# An antibody Fv against a Bacteroidota pterin dehydratase

The site on this 4a-hydroxytetrahydrobiopterin dehydratase from Bacteroidota posed a problem of mixed chemistry. A helix rich in lysines and acids lay beside a loop and the N-terminal strand, so a binder had to accommodate charges, nonpolar surface and exposed backbone together.

Target sequence: MWSETNNKLERTFEFKDFKESIAFIQLVAFAAEKMDHHPEIYNLYNKVELKLCTHSAGDTITAKDKKLAAEIDVIYDGHFNNGK

Starting Fv: VH: QVQLLESGGKLVKPGGSLRLSCAASGFKVSKYVLIWIRQAPGKGLEWISYIYPGRGLKIYADSLMGRFTISRDNAKNSLYLQMNSLRTEDTAVYYCARNAFEFSSSFGFNLAIGHWGQGTLVTVSS VL: DIVMTQSPLSLPVTPGEPASISCRSSQSLLDSDGYAFLEWYLQKPGQSPQLLIYLESNRFSGVPDRFSGSGSGTDFTLKISRVEAEDAGVYYCMQSLFLRSTFGGGTKVEIK

Predicted starting complex, target first:
Amino acid sequence: MWSETNNKLERTFEFKDFKESIAFIQLVAFAAEKMDHHPEIYNLYNKVELKLCTHSAGDTITAKDKKLAAEIDVIYDGHFNNGK
Amino acid sequence: QVQLLESGGKLVKPGGSLRLSCAASGFKVSKYVLIWIRQAPGKGLEWISYIYPGRGLKIYADSLMGRFTISRDNAKNSLYLQMNSLRTEDTAVYYCARNAFEFSSSFGFNLAIGHWGQGTLVTVSS
Amino acid sequence: DIVMTQSPLSLPVTPGEPASISCRSSQSLLDSDGYAFLEWYLQKPGQSPQLLIYLESNRFSGVPDRFSGSGSGTDFTLKISRVEAEDAGVYYCMQSLFLRSTFGGGTKVEIK
């Protein structure tokens, strides 16, 4: 679940293994490029941490962050959250 | 025809709990950002919560102080608001609403409130 | 929170005359793509609110073309070119750019 931390939307996703975490990152990258709005991405093995904010609005959370966060959730649930 | 029908508003004592329901028709709740808005008697509009498609990006007004929970049931095509620790300040007409645009559409980033229910009155009084 | 300030609080109008309502935000509502995240709503007496304008200047479906919106990032105007009796009610602006949306205090339009 996304949390509001230090003026960002943050969520950590967990995967079966490293290759699934990388596949997820690539799908997120396509969604981000389509919106021209990009997350901070941190990956360690099977964990991916994403942080979203809008620098042009003074480093805060905007409609673009909320839209991208919800799209990322759809990607995760549709491709990677087997049985949740 | 898009419709949103709220129910569950009633008189509740301070400290009580109440669950509001919103039955949607003419669209799938799973495809839209859904919204609760309230209006205290004789006062203006106050946005209180958004729920996004998927596993639940949920956003609340700070004034709620964590006492309310928005939820959605896609199978029943319904939206809910669980209200706990109610205060006299929570007395209002509560509106269920839908975003003007489908989430996946080109304007799905915009959060204009396109369709409103008729509202249900919640009164919190001793 | 972003503060939205409307003026005037009350606006008596003669049918057929123009009306203008102002809304000011405490911060710019422009995003990097040039959209201004400002909406206008009308609540007619005894009714639920209805959307009039989205993204500053776009009329929502079914809204008559006598309604128009404009703005400058922090200062926004809703104009009604020729007021009709059914336009009476309370008009609200709302910002939808930031994490939490906020409404203005409302402008009551009354038909004289």
């Amino acid at each position: 679940m996304w949390s509001e931390t230090n003026n960002k939307l943050e969520r950590t996703f967990e995967f079966k293994d490293f290759k699934e975490s990388i596949a997820f990152i690539q799908l997120v990258a396509f969604a981000a490029e389509k919106m021209d709005h990009h997350p901070e991405i941190y990956n360690l093995y099977n964990k991916v941490e994403l942080k979203l904010c809008t620098h042009s609005a003074g480093d805060t959370i905007t409609a673009k962050d909320k839209k991208l966060a919800a799209e990322i959730d759809v990607i995760y649930d549709g491709h990677f959250n087997n049985g949740k | 025809q898009v419709q949103l029908l709220e129910s569950g508003g009633k008189l509740v004592k301070p400290g009580g709990s109440l669950r509001l329901s919103c039955a949607a028709s003419g669209f799938k709740v799973s495809k839209y950002v859904l919204i609760w808005i309230r209006q205290a008697p004789g006062k203006g509009l106050e946005w209180i919560s958004y729920i996004y498609p998927g596993r639940g990006l949920k956003i609340y007004a700070d004034s709620l102080m964590g006492r309310f929970t928005i939820s959605r049931d896609n199978a029943k095509n319904s939206l809910y608001l669980q209200m706990n620790s109610l205060r006299t300040e929570d007395t209002a007409v509560y509106y269920c609403a839908r975003n003007a645009f489908e989430f996946s559409s080109s304007f799905g980033f915009n959060l204009a409130i396109g369709h409103w229910g008729q509202g249900t009155l919640v009164t919190v009084s001793s | 929170d972003i503060v939205m300030t409307q003026s005037p609080l009350s606006l008596p109008v003669t049918p057929g005359e123009p009306a203008s309502i102002s809304c000011r935000s405490s911060q710019s509502l422009l995003d990097s793509d040039g959209y201004a995240f400002l909406e206008w709503y009308l609540q007619k007496p005894g009714q639920s609110p209805q959307l009039l304008i989205y993204l500053e200047s776009n009329r929502f479906s079914g809204v008559p073309d006598r309604f128009s919106g404009s703005g400058s990032g922090t200062d926004f105007t809703l104009k009604i070119s020729r007021v009709e009796a059914e336009d009476a009610g309370v008009y609200y602006c709302m910002q939808s750019l930031f994490l939490r949306s906020t409404f203005g205090g409302g402008t009551k339009v009354e038909i004289k």

All structures and binding outcomes here came from computational prediction, not measurement. H: and L: mark the antibody's heavy and light chains, each numbered sequentially, and unprefixed residues belong to the target. Each mutant was built on, and compared with, the working design, meaning the best one up to that point.

## The heavy-chain loops along the helix

The first mutant was H:F101Q+H:F109I. H:Phe101 had made no lasting contact with the target, while H:Phe109 had rested against Lys67. The variant showed improved predicted binding and became the working design. H:Gln101 also stayed clear, but H:Ile109 reached Ala63, Lys64 and Lys67. Backbone hydrogen bonds appeared from H:Gly56 to Trp2 and Asp73, and from H:Leu57 to Asp73. The branched side chain may have fitted the helix better, though neither change was tested alone.

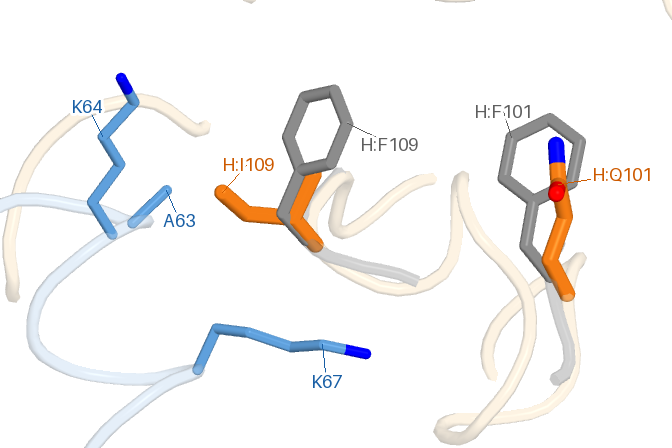
H:F101Q+H:F109I near Ala63, Lys64 and Lys67, with old side chains in gray, new ones in orange and target residues in blue. Dashes in these pictures mark polar contacts in a single prediction; a bond that most other predictions lack is treated as absent in the text.

H:G56Y added a ring to the glycine whose backbone bonded to Trp2 and Asp73. Predicted affinity held about level, and the change was not kept. The tyrosine retained the Trp2 bond, touched Met1, Arg11, Asp73 and Asp77, and hydrogen-bonded to Asp77 and Asn81. Losing the loop's backbone bonds to Asp73 may have cancelled those gains.

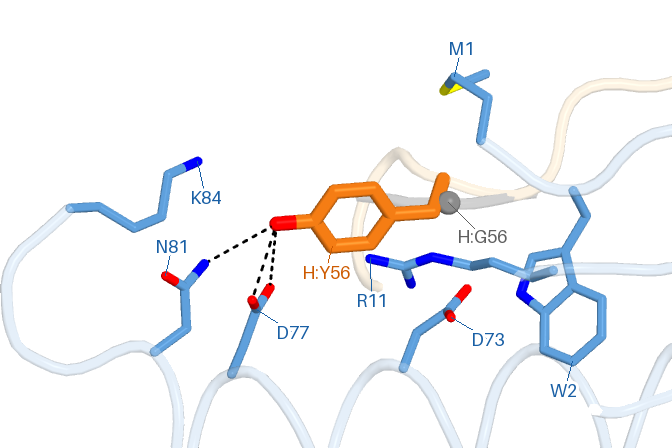
H:G56Y among Met1, Trp2, Arg11, Asp73, Asp77 and Asn81.

H:L57W enlarged a leucine that lay against Trp2, Leu9 and Lys66 and bonded to Asp73. For this variant, the computed strength of binding shrank. Tryptophan kept the packing and added Ala69, but the backbone bonds to Trp2 and Asp73 disappeared, as did the contact of H:Tyr52 with Lys66. The bulky ring probably displaced the loop.

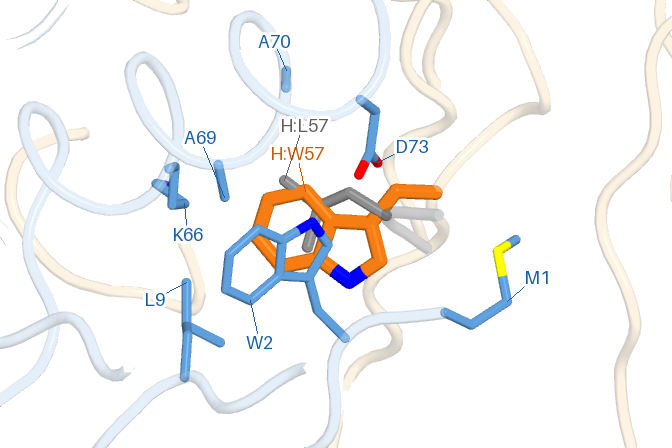
H:L57W beside Trp2, Leu9, Lys66, Ala69 and Asp73.

H:I109F+L:R100T restored phenylalanine where isoleucine had touched Ala63, Lys64 and Lys67, and removed an arginine salt-bridged to Glu4. With the pair in place, the Fv was predicted to bind worse. H:Phe109 reached only Lys67, and L:Thr100 had no stable partner. Either the narrower packing or the missing charge pair could have been responsible.

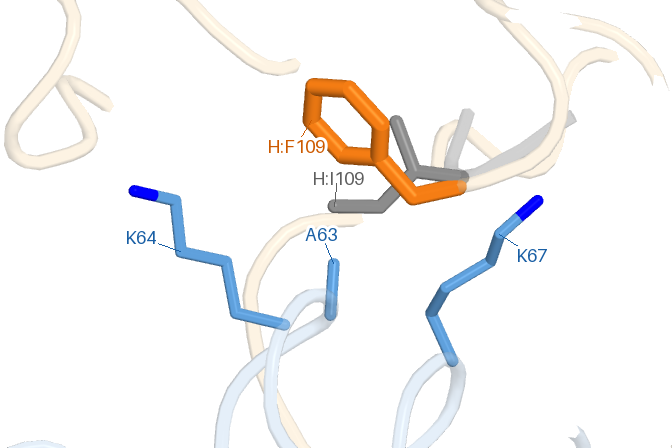
The H:I109F change near Ala63, Lys64 and Lys67.

H:L57I swapped the leucine lying on Trp2, Leu9 and Lys66 for its isomer. The modelled result was a probable impairment. Isoleucine met Lys66, Ala69 and Ala70 but left Trp2 and Leu9. The loop's backbone bonds to Trp2 and Asp73 were lost, although H:Ser105 gained one to Lys67. Together with the tryptophan result, this suggested that leucine's shape mattered more than hydrophobicity alone.

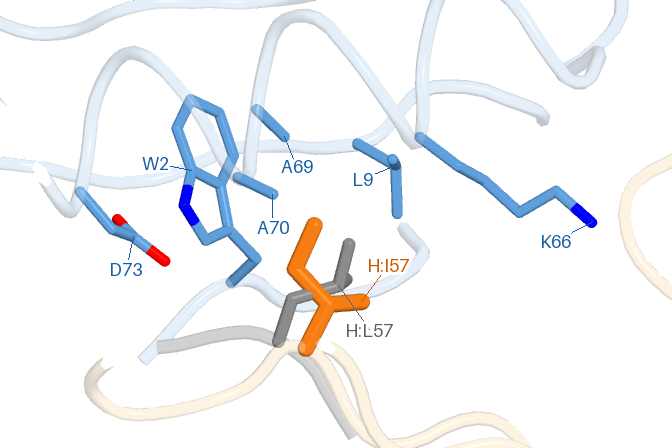
H:L57I with Trp2, Leu9, Lys66, Ala69 and Ala70.

## CDR-L3 and CDR-H2 on either side of Lys66

L:L99D put an acid in place of a leucine that touched Glu4, Ile61 and Lys66 and made backbone hydrogen bonds with the latter two. The variant showed sharply reduced predicted binding. No reliable binding arrangement emerged, so its contacts could not be read. Plausibly, a carboxylate was costly to bury against Ile61 and was repelled by Glu4.

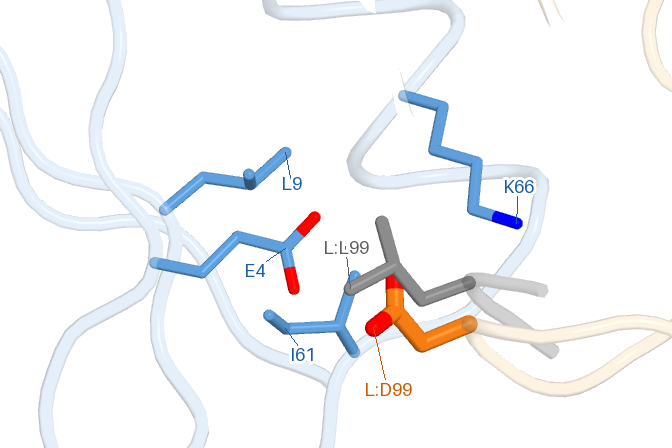
L:L99D with Glu4, Leu9, Ile61 and Lys66.

H:P53L replaced a proline that only grazed Ala70. As a result, predicted affinity decreased. Leucine merely brushed Ala70, Asp73 and Val74, and the H:Leu57 bond to Asp73 was lost. The contacts explained little, though proline may have helped hold the loop's shape.

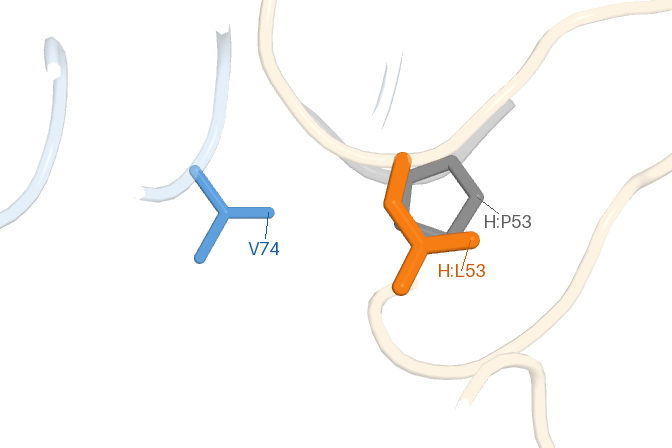
H:P53L near Val74.

L:L97Y changed a leucine that sat against Thr62 and paired its backbone with that of Ala63. The computed strength of binding grew, and this mutant became the working design. Tyrosine kept the same contacts, and the ring may simply have covered the target loop better. The H:Leu57 bond to Asp73 lapsed here too, so it appeared dispensable.

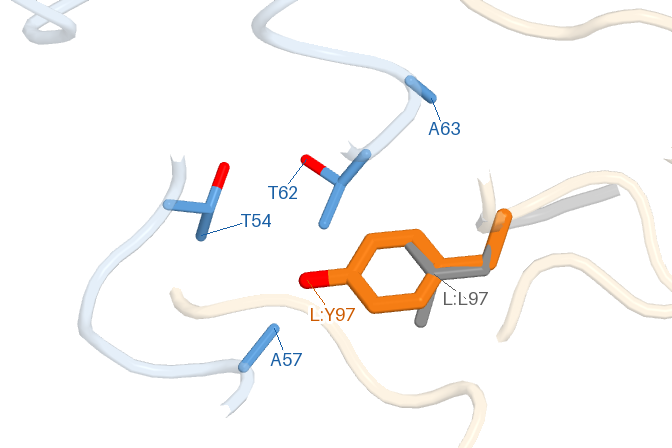
L:L97Y beside Thr54, Ala57, Thr62 and Ala63.

L:F98Y added a hydroxyl to a phenylalanine that leaned on Thr60 and bonded through its backbone to Lys66. The Fv was expected to bind about as well as before, and phenylalanine was retained. Tyrosine reproduced these interactions, and its hydroxyl apparently found nothing useful to do.

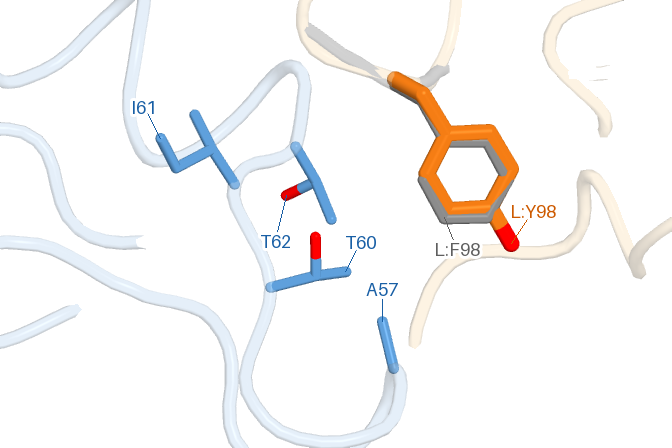
L:F98Y beside Ala57, Thr60, Ile61 and Thr62.

## The middle and far end of the helix

H:Y52W+H:G54I enlarged both a tyrosine lying across Lys66 and Ala70 and a glycine at the edge of Asp77. The prediction was a severe impairment. H:Trp52 kept only Lys66, and H:Ile54 still just skimmed Asp77. H:Leu57 and H:Ile59 left Lys66, and H:Arg55 lost its backbone bond to Asp77, while the light chain gained some contacts. Added bulk at either position may have pried CDR-H2 from the helix.

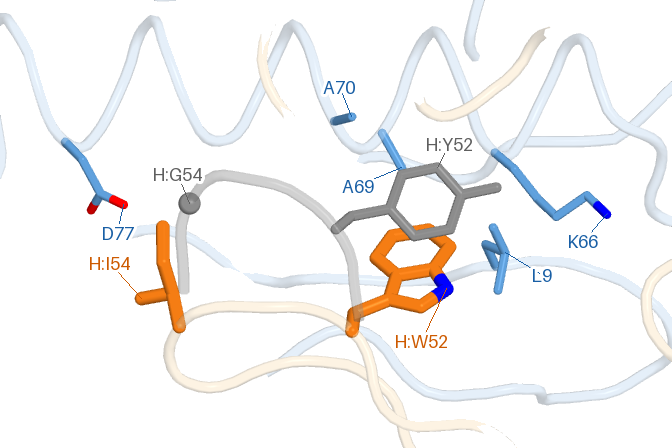
H:Y52W+H:G54I with Leu9, Lys66, Ala69, Ala70 and Asp77.

H:Y52V+H:F103R removed two rings. H:Tyr52 had covered Lys66 and Ala70, while H:Phe103 had spanned Lys67, Ala70 and Glu71 and made a backbone bond to Lys67. The variant showed greatly reduced predicted binding. Neither new residue held onto the target, and the Fv shifted, gaining CDR-L3 contacts as CDR-H2 loosened from Lys66 and Asp77. The rings probably seated the heavy chain, but their contributions could not be separated.

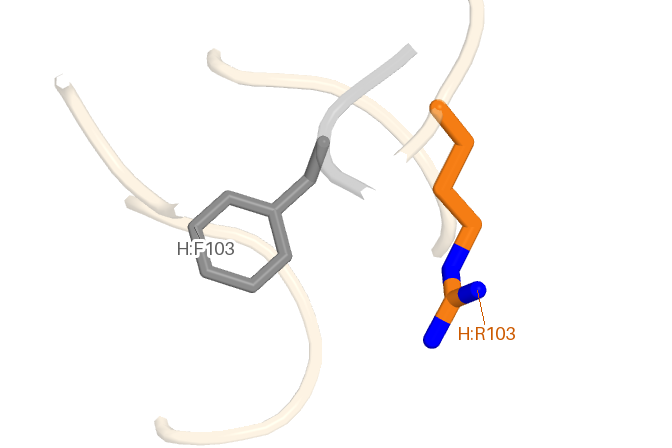
The H:F103R change, with the old binder laid onto the new pose and no target residue near enough to draw.

H:G56L gave an aliphatic side chain to the glycine bonded to Trp2 and Asp73. Predicted affinity decreased as a result. Leucine touched Met1, Arg11 and Asp73, but the glycine's backbone bonds were gone, along with that of H:Arg55 to Asp77. Unlike tyrosine, leucine offered this polar patch no replacement hydrogen bonds, which may explain the difference.

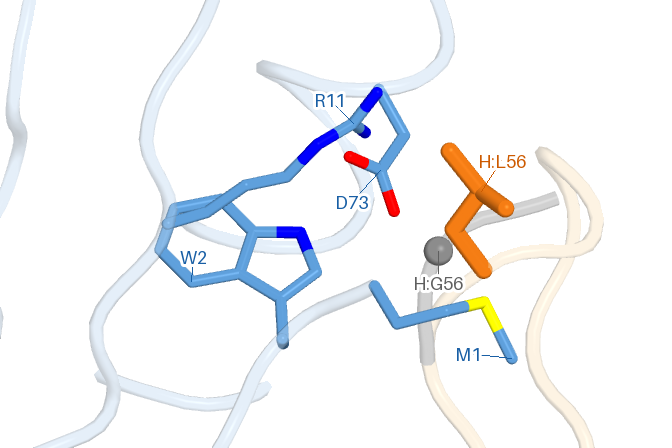
H:G56L among Met1, Trp2, Arg11 and Asp73.

## The Thr60 loop and the start of the helix

L:F98I exchanged the ring resting on Thr60 for a branched aliphatic group. The computed strength of binding shrank steeply. The backbone bond to Lys66 survived, but the Thr60 contact did not. Since tyrosine had been tolerated, a flat ring seemed important, although this loss hardly accounted for so large a drop.

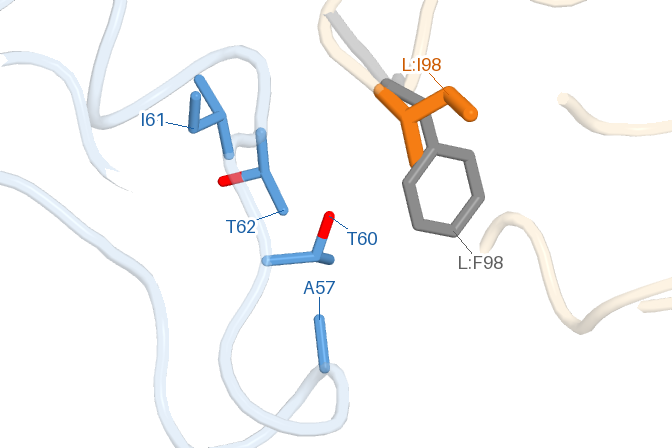
L:F98I beside Ala57, Thr60, Ile61 and Thr62.

H:F103Y+H:I109R altered the phenylalanine on Lys67, Ala70 and Glu71 and the isoleucine on Ala63, Lys64 and Lys67. With both in place, the Fv was predicted to bind far worse. H:Arg109 met Lys67 and Ala70 and formed a salt bridge with Glu71, but H:Tyr103 lost its hold and CDR-H2 shed contacts. The arginine may have taken the ring's place, or the hydroxyl may have fitted poorly.

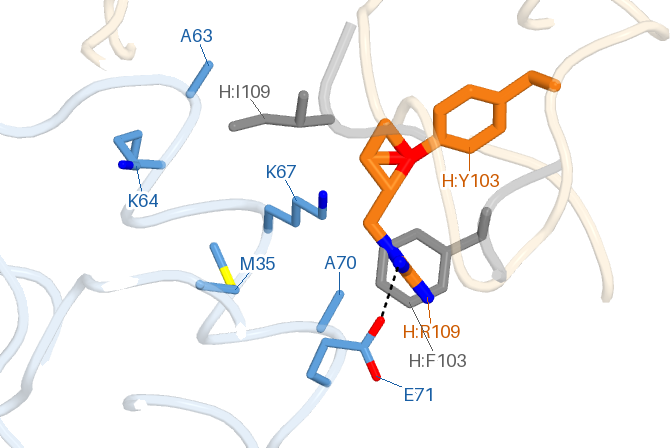
H:F103Y+H:I109R with Ala63, Lys64, Lys67, Ala70 and Glu71.

L:F98T+L:R100H replaced the ring on Thr60 and the arginine paired with Glu4. The modelled outcome was a probable impairment. Threonine kept only the backbone bond to Lys66, histidine made no lasting contact, and L:Leu99 lost its backbone bonds to Ile61 and Lys66. Either change could have loosened CDR-L3. The contacts did not explain why this pair fared less badly than L:F98I.

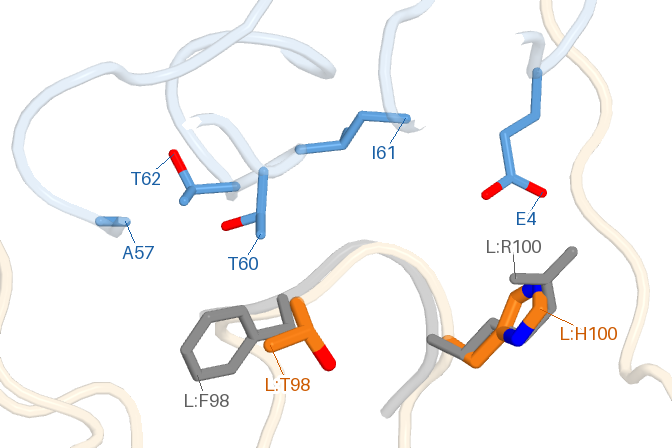
L:F98T+L:R100H with Glu4, Thr60, Ile61 and Thr62.

H:L111A trimmed a leucine that had only fleeting contact with Lys66. The variant showed improved predicted binding and became the working design. Alanine itself stayed off the target, but L:Tyr97 now reached Ala57. The benefit was probably indirect, perhaps from giving neighbouring loops room to settle.

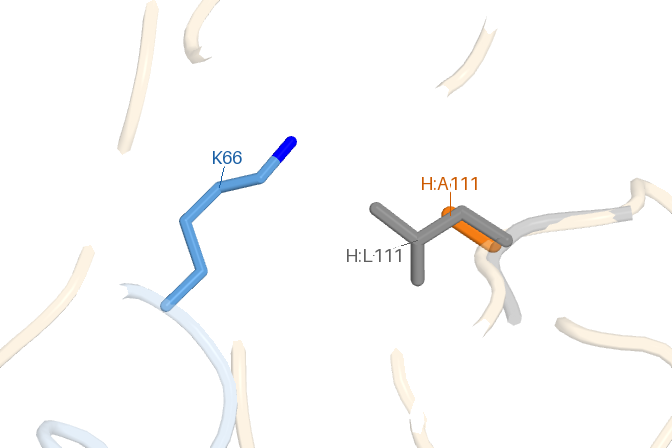
H:L111A near Lys66.

## The assembled interface

The best design carried H:F101Q+H:F109I+H:L111A+L:L97Y. It was predicted to bind far better than the starting Fv, with a confidently modelled interface.

Final Fv: VH: QVQLLESGGKLVKPGGSLRLSCAASGFKVSKYVLIWIRQAPGKGLEWISYIYPGRGLKIYADSLMGRFTISRDNAKNSLYLQMNSLRTEDTAVYYCARNAQEFSSSFGINAAIGHWGQGTLVTVSS VL: DIVMTQSPLSLPVTPGEPASISCRSSQSLLDSDGYAFLEWYLQKPGQSPQLLIYLESNRFSGVPDRFSGSGSGTDFTLKISRVEAEDAGVYYCMQSYFLRSTFGGGTKVEIK

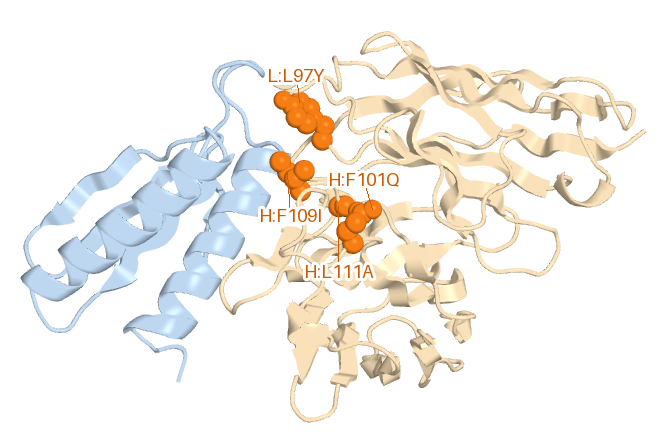
The final complex, with the target in pale blue, the binder in pale orange and side chains that differ from the start as orange spheres.

The predictions favored nonpolar cover along the helix, particularly over the long hydrocarbon stems of Lys66 and Lys67. H:Tyr52 and H:Phe103 supplied rings around Ala70, and H:Ile109 fitted beside Ala63 and Lys64, though all three were tested only in paired changes. Leucine suited H:57, against Trp2 and Leu9, and L:99, against Ile61. The loop from Thr60 to Thr62 favored aromatics, with tyrosine at L:97 and phenylalanine or tyrosine at L:98.

Polar contacts framed this core. The best design kept backbone bonds from H:Gly56 to Trp2 and Asp73, from H:Arg55 to Asp77, and from CDR-L3 to Ile61, Ala63 and Lys66. Salt bridges joined L:Arg100 to Glu4 and L:Asp33 to Lys64, the latter never varied.

The models also favored proline at H:53 and a small side chain at H:111. They argued against an acid at L:99, a non-aromatic residue at L:98, and added bulk in CDR-H2 that cost the loop its backbone hydrogen bonds without replacing them.